# Single swaps in a minibinder against a PaaI family thioesterase

An aspartate on an exposed strand sits at the heart of this site on a PaaI family thioesterase from Eubacteriales, with several side chains of a 92-residue minibinder gathered around it. All structures and binding outcomes here are computed rather than measured, and experiments could show something different.

Target sequence: MDQNLCCLQEKFIKDLFVSEGLGAVIDEASYGYARCSMEIEPRHCNALGIPMGGTIFTLADFAFAVASNQKGRDVVTQASQITFLKSAKGKHLTAVAQQVKDGKRICFYEVKVTDELGTEVAFVTVNGYVVHDNGRGET

Starting binder: GVEDMDLDPKKNRSHLSIRVQDFTMSIHLNRKKGTIRINVWQRGSTDPAPVGVVVTKISKSMSNKEIMKEIKKAAAESEKIIDKEQAKLDAQ

The two are predicted to dock like this:
Amino acid sequence: MDQNLCCLQEKFIKDLFVSEGLGAVIDEASYGYARCSMEIEPRHCNALGIPMGGTIFTLADFAFAVASNQKGRDVVTQASQITFLKSAKGKHLTAVAQQVKDGKRICFYEVKVTDELGTEVAFVTVNGYVVHDNGRGET
Amino acid sequence: GVEDMDLDPKKNRSHLSIRVQDFTMSIHLNRKKGTIRINVWQRGSTDPAPVGVVVTKISKSMSNKEIMKEIKKAAAESEKIIDKEQAKLDAQ
Repeated sequence: MDQNLCCLQEKFIKDLFVSEGLGAVIDEASYGYARCSMEIEPRHCNALGIPMGGTIFTLADFAFAVASNQKGRDVVTQASQITFLKSAKGKHLTAVAQQVKDGKRICFYEVKVTDELGTEVAFVTVNGYVVHDNGRGET
Repeated sequence: GVEDMDLDPKKNRSHLSIRVQDFTMSIHLNRKKGTIRINVWQRGSTDPAPVGVVVTKISKSMSNKEIMKEIKKAAAESEKIIDKEQAKLDAQ
């Protein structure tokens, strides 16, 4: 049983905008890494059936939050930039967040978003600010 | 195990993530679509694409016991994919 994943799932299920609004889930996580996914449903799309950019961004931002808010760190988004590469062709989105820089107060992440068909939907860069760090303050 | 899956019939979607060897099985139940989907990824991979996908149908008439049997069947198929992929890793 993966206790870290269970703890993260319990913490983040309370983010109702994500857990109920998007229906996103955490597939796996470790320090500085997260894989999150969702099914695309009509509520995520505009009137033409195209997933809204906000849907894609929110999934990516969730993956960042999961990846960065581990080991007693409270991290907030300072800045995010999203580049929309292609429209999703499938019905299932996956976001993989990977830490690029792990600073004491500033961290930097990349998030790749694809669908189940391998479509490269979006690329996101995130500057994170560490507002509290219980895990790094102990020795 | 797959027995930890939440089968509350009032919930449309349920999810469970299981570690198997160097891989993750991500199990999705969607009652409205009538599907069980399992995505298989190598753990920690930065490649968002799964190394395997297993999809199985369910119907609204199925009991929780019948659904769990379908989940176990899909999981067994996914484990065969994992064994094959693990052998490739071990050979490297």

That aspartate is the target's Asp27, met at the start by the binder's His15, Ser17, Ser26 and Trp41. To one side, the binder's Arg13, Asn30 and Lys33 face the target's Glu39 and Glu41. To the other, a binder loop from Gly44 to Pro48 makes backbone hydrogen bonds to the target's Glu28, Tyr33 and Arg35. Each step makes one swap in the current lead, the best design so far.

## Step 1: T24E

Thr24, on the binder's second strand, only grazes the target's Asp27 and Glu28. With glutamate here, predicted affinity falls sharply. The variant has no reliable pose, so its contacts are unknown, but a longer, negative side chain probably sits badly beside these acids.

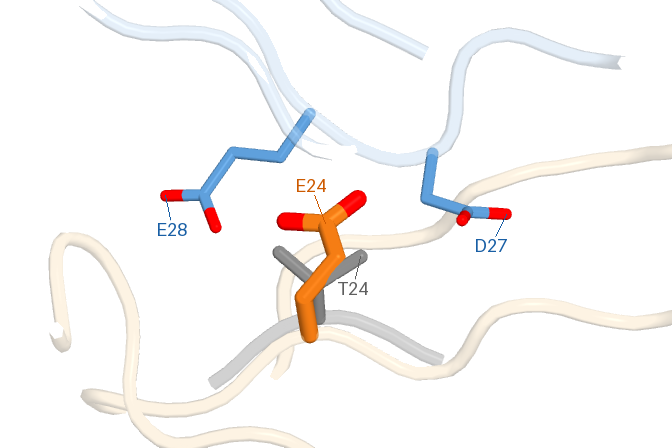
T24E beside the target's Asp27 and Glu28, with the old side chain gray, the new one orange and target residues blue. Throughout, dashed lines are the polar contacts of just the one model drawn; only those that persist from model to model count as bonds in the text.

## Step 2: S17P

Ser17, on the binder's first strand, rests against the target's Asp27 and hydrogen-bonds to its backbone. Proline makes predicted binding much stronger, and this variant becomes the current lead. Pro17 lies against the target's Met1 and Leu5, while the binder's His28 gains contact with target His92 and its Trp41 bonds to target Glu28. The compact ring may suit this nonpolar spot and help set the strand's shape.

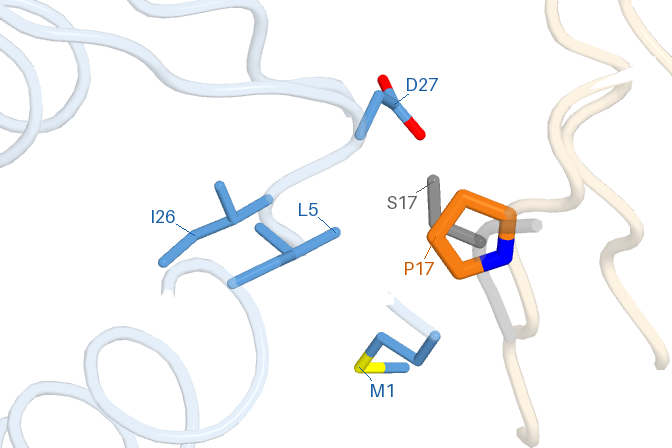
S17P with the target's Met1, Leu5, Ile26 and Asp27.

## Step 3: R13E

The binder's first-strand Arg13 forms a salt bridge with target Glu41 but also lies near target Arg43, a like charge. The glutamate variant scores far below the current lead. Glu13 pairs with Arg43 and now sits close to Glu41. The trade is probably unequal because the surrounding target surface is mostly acidic.

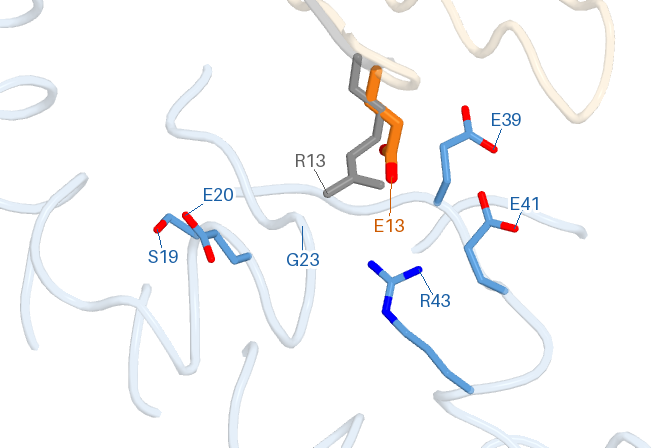
R13E among the target's Glu20, Glu39, Glu41 and Arg43.

## Step 4: S45L

In the binder's loop, Ser45 makes a backbone hydrogen bond to target Tyr33. Leucine is strongly disfavored by the calculation. It keeps that bond and adds one to target Arg35, but the binder's Asp47 loses its own bond to Arg35. A bulkier side chain may distort the loop.

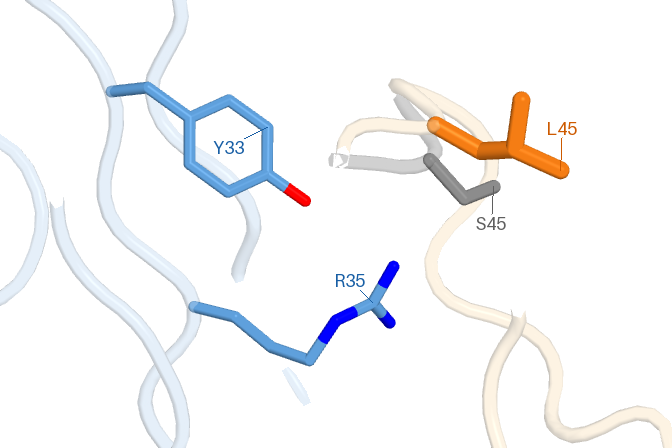
S45L next to the target's Tyr33 and Arg35.

## Step 5: K33R

Lys33, in another binder loop, lies along target Glu39, forms a salt bridge with it and bonds to the backbone of target Ile40. Arginine leaves predicted affinity about level and is not carried forward. It retains the packing and the hydrogen bond without the salt bridge, suggesting that either long, basic side chain can serve.

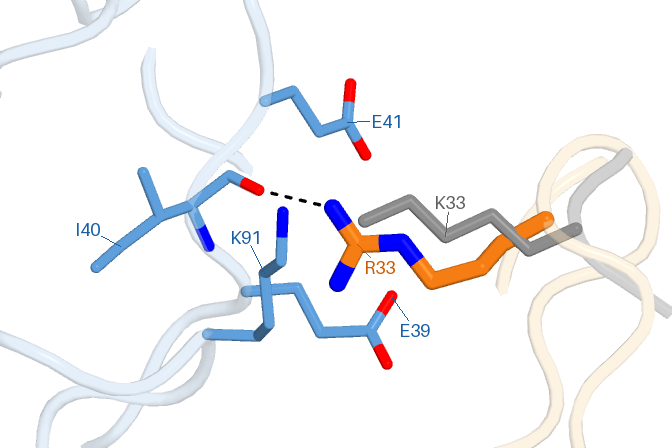
K33R with the target's Glu39, Ile40, Glu41 and Lys91.

## Step 6: N30G

Asn30, on the binder's second strand, hydrogen-bonds to target Glu39. Predicted binding is far weaker with glycine, and no dependable pose emerges. Removing the side chain takes away a hydrogen-bond donor and may also loosen the strand.

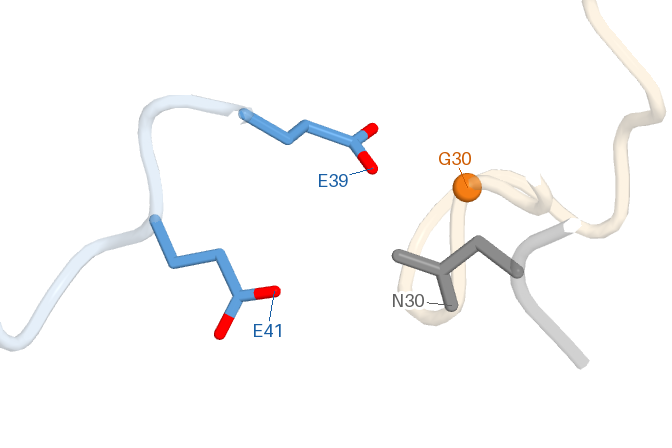
N30G laid onto the earlier design's pose, near the target's Glu39 and Glu41.

## Step 7: P48Q

The binder's loop residue Pro48 nestles against the target's Thr94, Val96, Lys112 and Thr114, with a backbone bond to Arg35. On swapping in glutamine, predicted affinity falls steeply. Gln48 contacts only Thr114, and neither it nor binder Asp47 bonds to Arg35. Proline likely both covers this patch of sheet and holds the loop in shape.

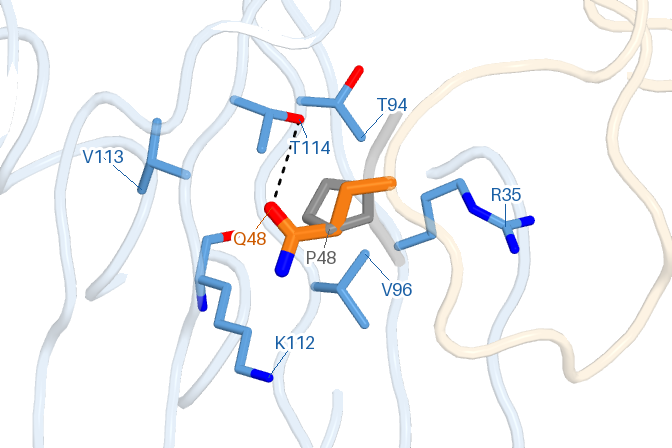
P48Q against the target's Arg35, Thr94, Val96, Lys112 and Thr114.

## Step 8: A87K

Ala87, on the binder's helix, has no lasting contact with the target. The lysine variant scores about even with the current lead, which stays in place. Lys87 makes no steady contact either, as expected for a position away from the interface.

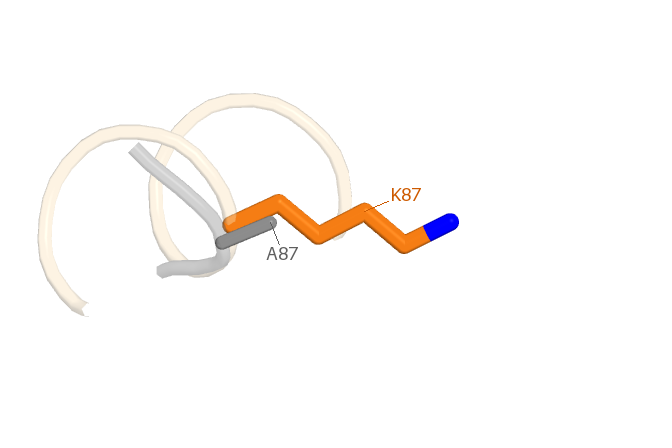
A87K, with no target residue close enough to draw.

## Step 9: D47T

The binder's loop residue Asp47 engages target Arg35 through a backbone hydrogen bond. Threonine is heavily disfavored by the calculation. The bond survives, so the contacts do not explain the drop. Aspartate may support the loop's turn, or its charge may complement Arg35 at a distance.

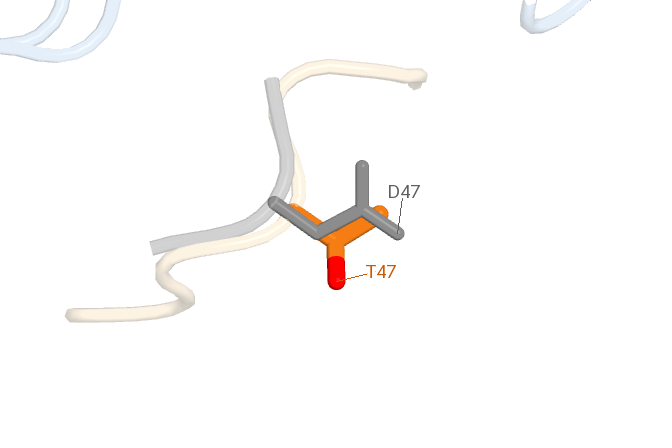
D47T, with no target residue within drawing range.

## Step 10: D47L

Leucine next replaces the same binder aspartate, with its backbone link to target Arg35. Predicted binding is much weaker. Leu47 has no steady target contact, and the binder's Trp41 trades the target's Asp27 and Glu28 for Thr94. Together with threonine, this suggests that the loop depends on aspartate's shape or charge.

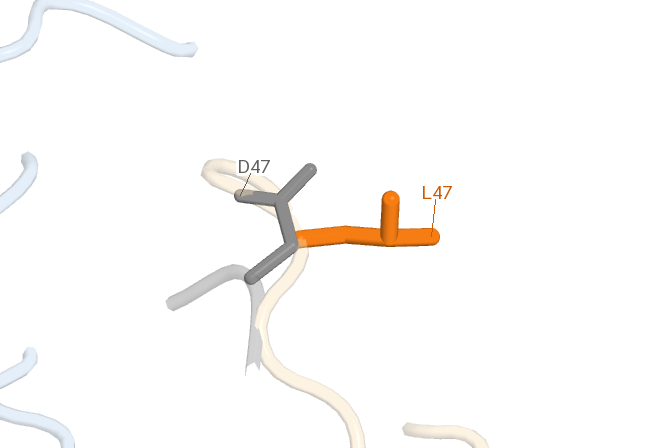
D47L, with no target residue near enough to appear.

## Step 11: H15E

His15, on the binder's first strand, lies over the target's Val25 and Asp27 and hydrogen-bonds to the latter. Glutamate scores far below the current lead, and the binder cannot be placed with confidence. The likely cause is that Asp27 now faces a like charge where it had a bonding partner.

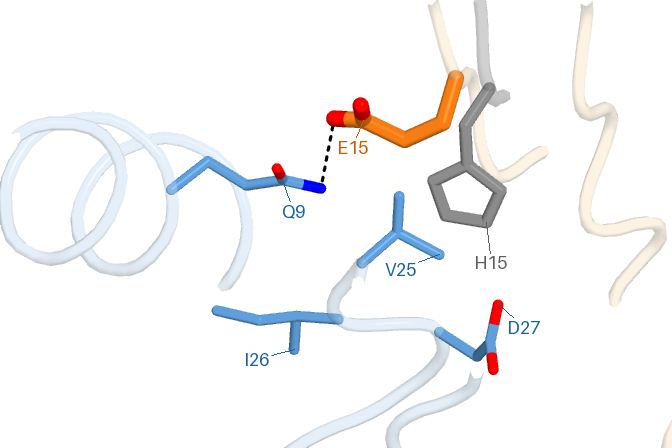
H15E with the target's Gln9, Val25, Ile26 and Asp27.

## Step 12: P17L

The binder's Pro17 touches Met1 and Leu5 at the start of the target chain. With leucine, predicted affinity falls a long way and the pose becomes uncertain. Nonpolar character alone seems insufficient, so proline's compactness or its constrained backbone probably matters.

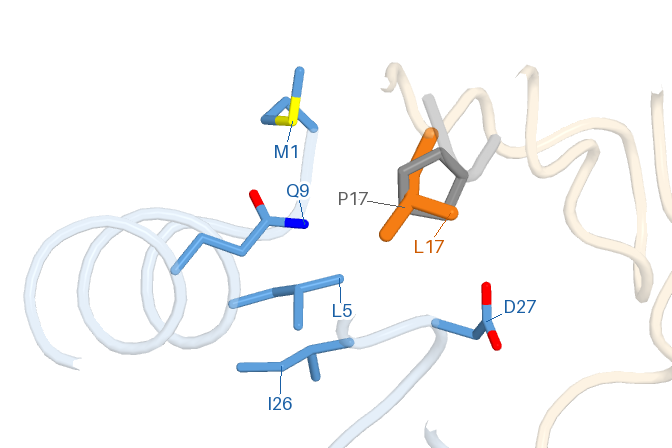
P17L near the target's Met1, Leu5, Gln9 and Asp27.

## Step 13: N30R

Arginine replaces the binder's Asn30, a hydrogen-bond partner of target Glu39. The calculation strongly disfavors the swap. Arg30 forms salt bridges with the target's Glu39 and Glu41, yet the binder's Ala49 loses its backbone bond to target Thr114. Making room for the long side chain may unsettle the wider fit, though the contacts alone hardly account for so large a loss.

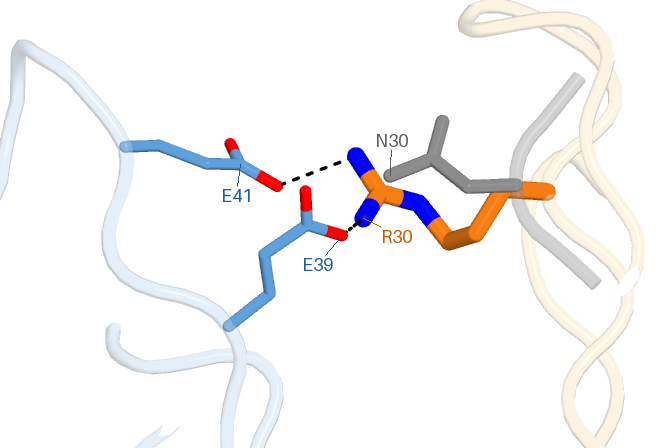
N30R facing the target's Glu39 and Glu41.

## Step 14: S45Q

The binder's Ser45, bonded through the backbone to target Tyr33, becomes glutamine. Predicted binding is weaker, though by less than with leucine. The Tyr33 bond holds, but the binder's Asp47 and Pro48 lose their backbone bonds to target Arg35. Both larger residues seem to disturb a loop that accommodates serine.

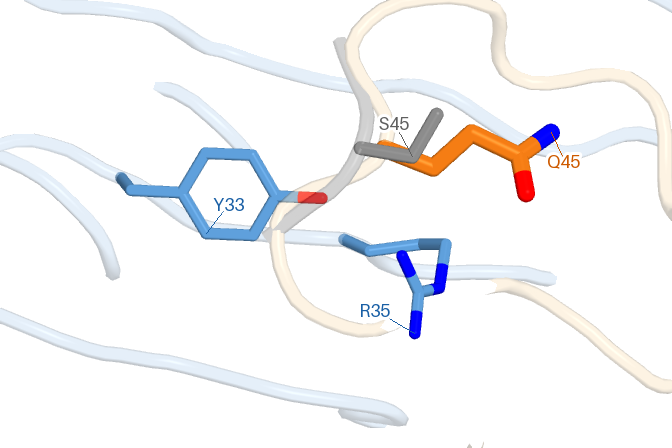
S45Q beside the target's Tyr33 and Arg35.

## Step 15: W41V

Trp41, on the binder's third strand, spans the target's Asp27 and Arg35 and hydrogen-bonds to Glu28. Predicted affinity falls with valine. Val41 reaches only Arg35, and the bond from binder Ala49 to target Thr114 disappears. Valine is probably too short to cover this surface.

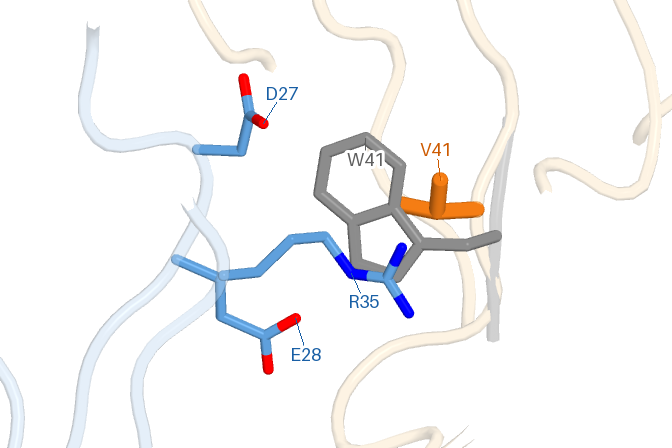
W41V with the target's Asp27, Glu28 and Arg35.

## Step 16: P17K

Lysine takes the place of the binder's Pro17, which leans on the target's Met1 and Leu5. The variant scores far below the current lead and yields no trustworthy pose. Despite the acids nearby, a long, flexible, positive side chain appears to be a poor substitute for the small ring.

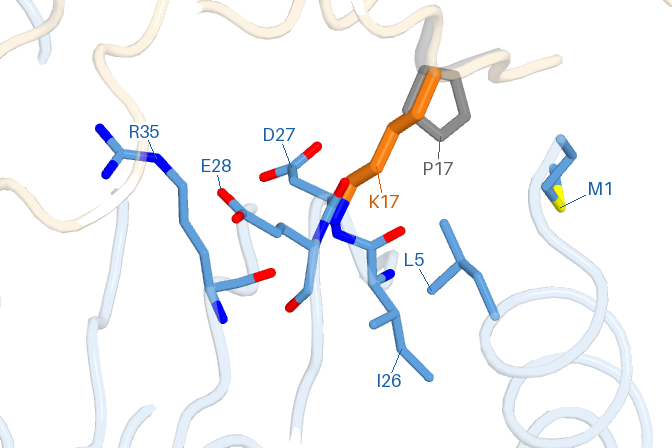
P17K laid onto the earlier design's pose, near the target's Met1, Leu5, Asp27 and Glu28.

## Step 17: W41Y

The binder's Trp41, in contact with the target's Asp27, Glu28 and Arg35, becomes tyrosine. Predicted affinity rises, and the swap joins S17P in the current lead. Tyr41 gives up the Glu28 bond but still covers Asp27 and Arg35, and it both touches and hydrogen-bonds to target Thr94. The binder's Gln42 adds a backbone bond to Arg35 and its Arg43 meets Glu28, while its Thr46 leaves target Gln98. Tyrosine plausibly preserves the broad aromatic face while offering a better-placed polar group.

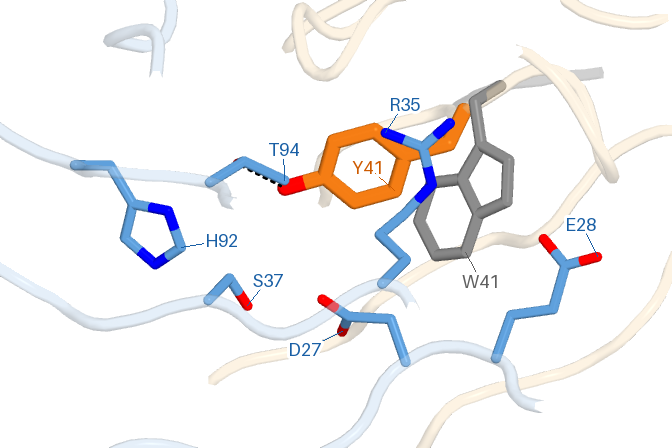
W41Y among the target's Asp27, Glu28, Arg35 and Thr94.

## Step 18: T24I

Isoleucine replaces the binder's Thr24, which just brushes the target's Asp27 and Glu28. Predicted binding is far weaker. Ile24 makes no steady contact and the pose shifts, separating binder Arg43 from target Glu28 and binder Pro48 from target Ala95. Given the glutamate result, a small, neutral, polar residue may be needed here, although threonine's sparse contacts do not show why.

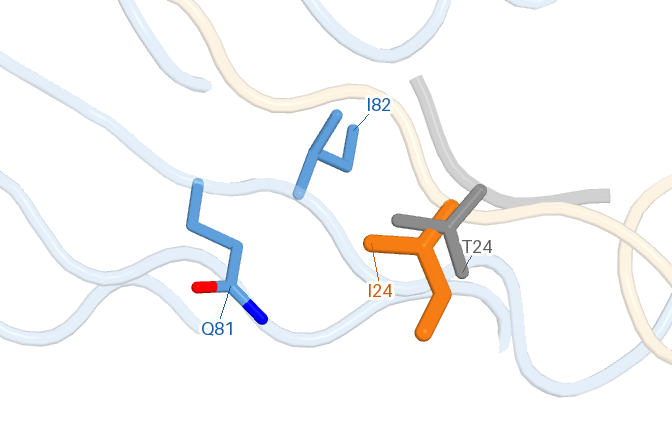
T24I with the old binder laid onto the new pose, near the target's Gln81 and Ile82.

## Step 19: R37W

Arg37, on the binder's third strand, rests against target His92. Tryptophan is favored by the calculation and enters the current lead. Trp37 keeps the His92 contact and extends to the target's Lys91 and Glu116. Its wide ring probably covers this patch more fully, and removing a positive charge near Lys91 may also help.

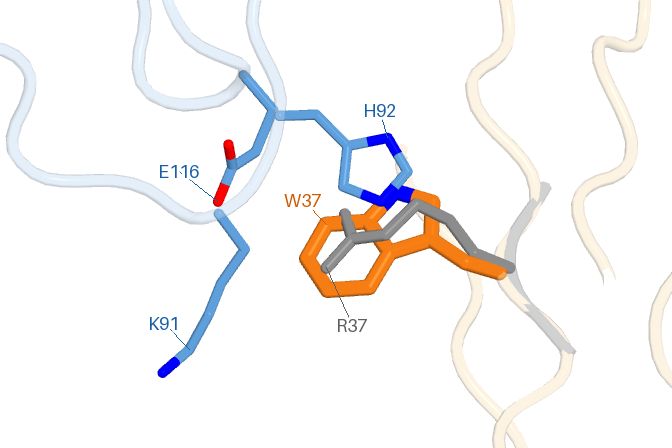
R37W against the target's Lys91, His92 and Glu116.

## The design with S17P, W41Y and R37W

The best design of the series carries S17P, W41Y and R37W. Its predicted binding is much stronger than that of the starting binder, and its interface is modelled with confidence.

Final binder: GVEDMDLDPKKNRSHLPIRVQDFTMSIHLNRKKGTIWINVYQRGSTDPAPVGVVVTKISKSMSNKEIMKEIKKAAAESEKIIDKEQAKLDAQ

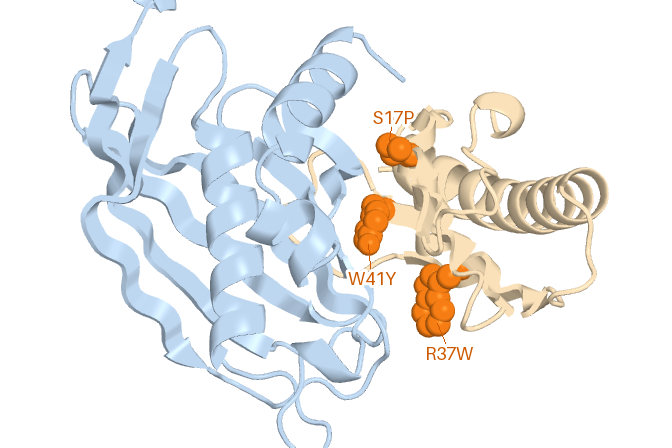
The whole final complex, with the target pale blue, the binder pale orange and the side chains from S17P, W41Y and R37W as orange spheres.

## What this target wants from a binder

The predictions favor aromatic side chains on the binder's third strand: tyrosine at 41 across the target's Asp27, Arg35 and Thr94, and tryptophan at 37 over its Lys91, His92 and Glu116. At binder position 17, near target Met1, they prefer proline to serine, leucine or lysine.

Opposite the target's Asp27, Glu39 and Glu41, they favor donors and positive charges of the right length: the binder's His15, Asn30 and Arg13, with lysine or arginine at 33. The binder loop along target Tyr33 and Arg35 does best with Ser45, Asp47 and Pro48, probably because these side chains position its backbone for hydrogen bonding. Binder Thr24 is worth keeping despite its slight contact, whereas helix position 87 tolerates lysine.

The calculations argue against glutamate at binder positions 13, 15 and 24, isoleucine at 24, bulk at 45 and a short side chain at 41. They also disfavor glycine and arginine at 30, where even new salt bridges come with weaker predicted binding.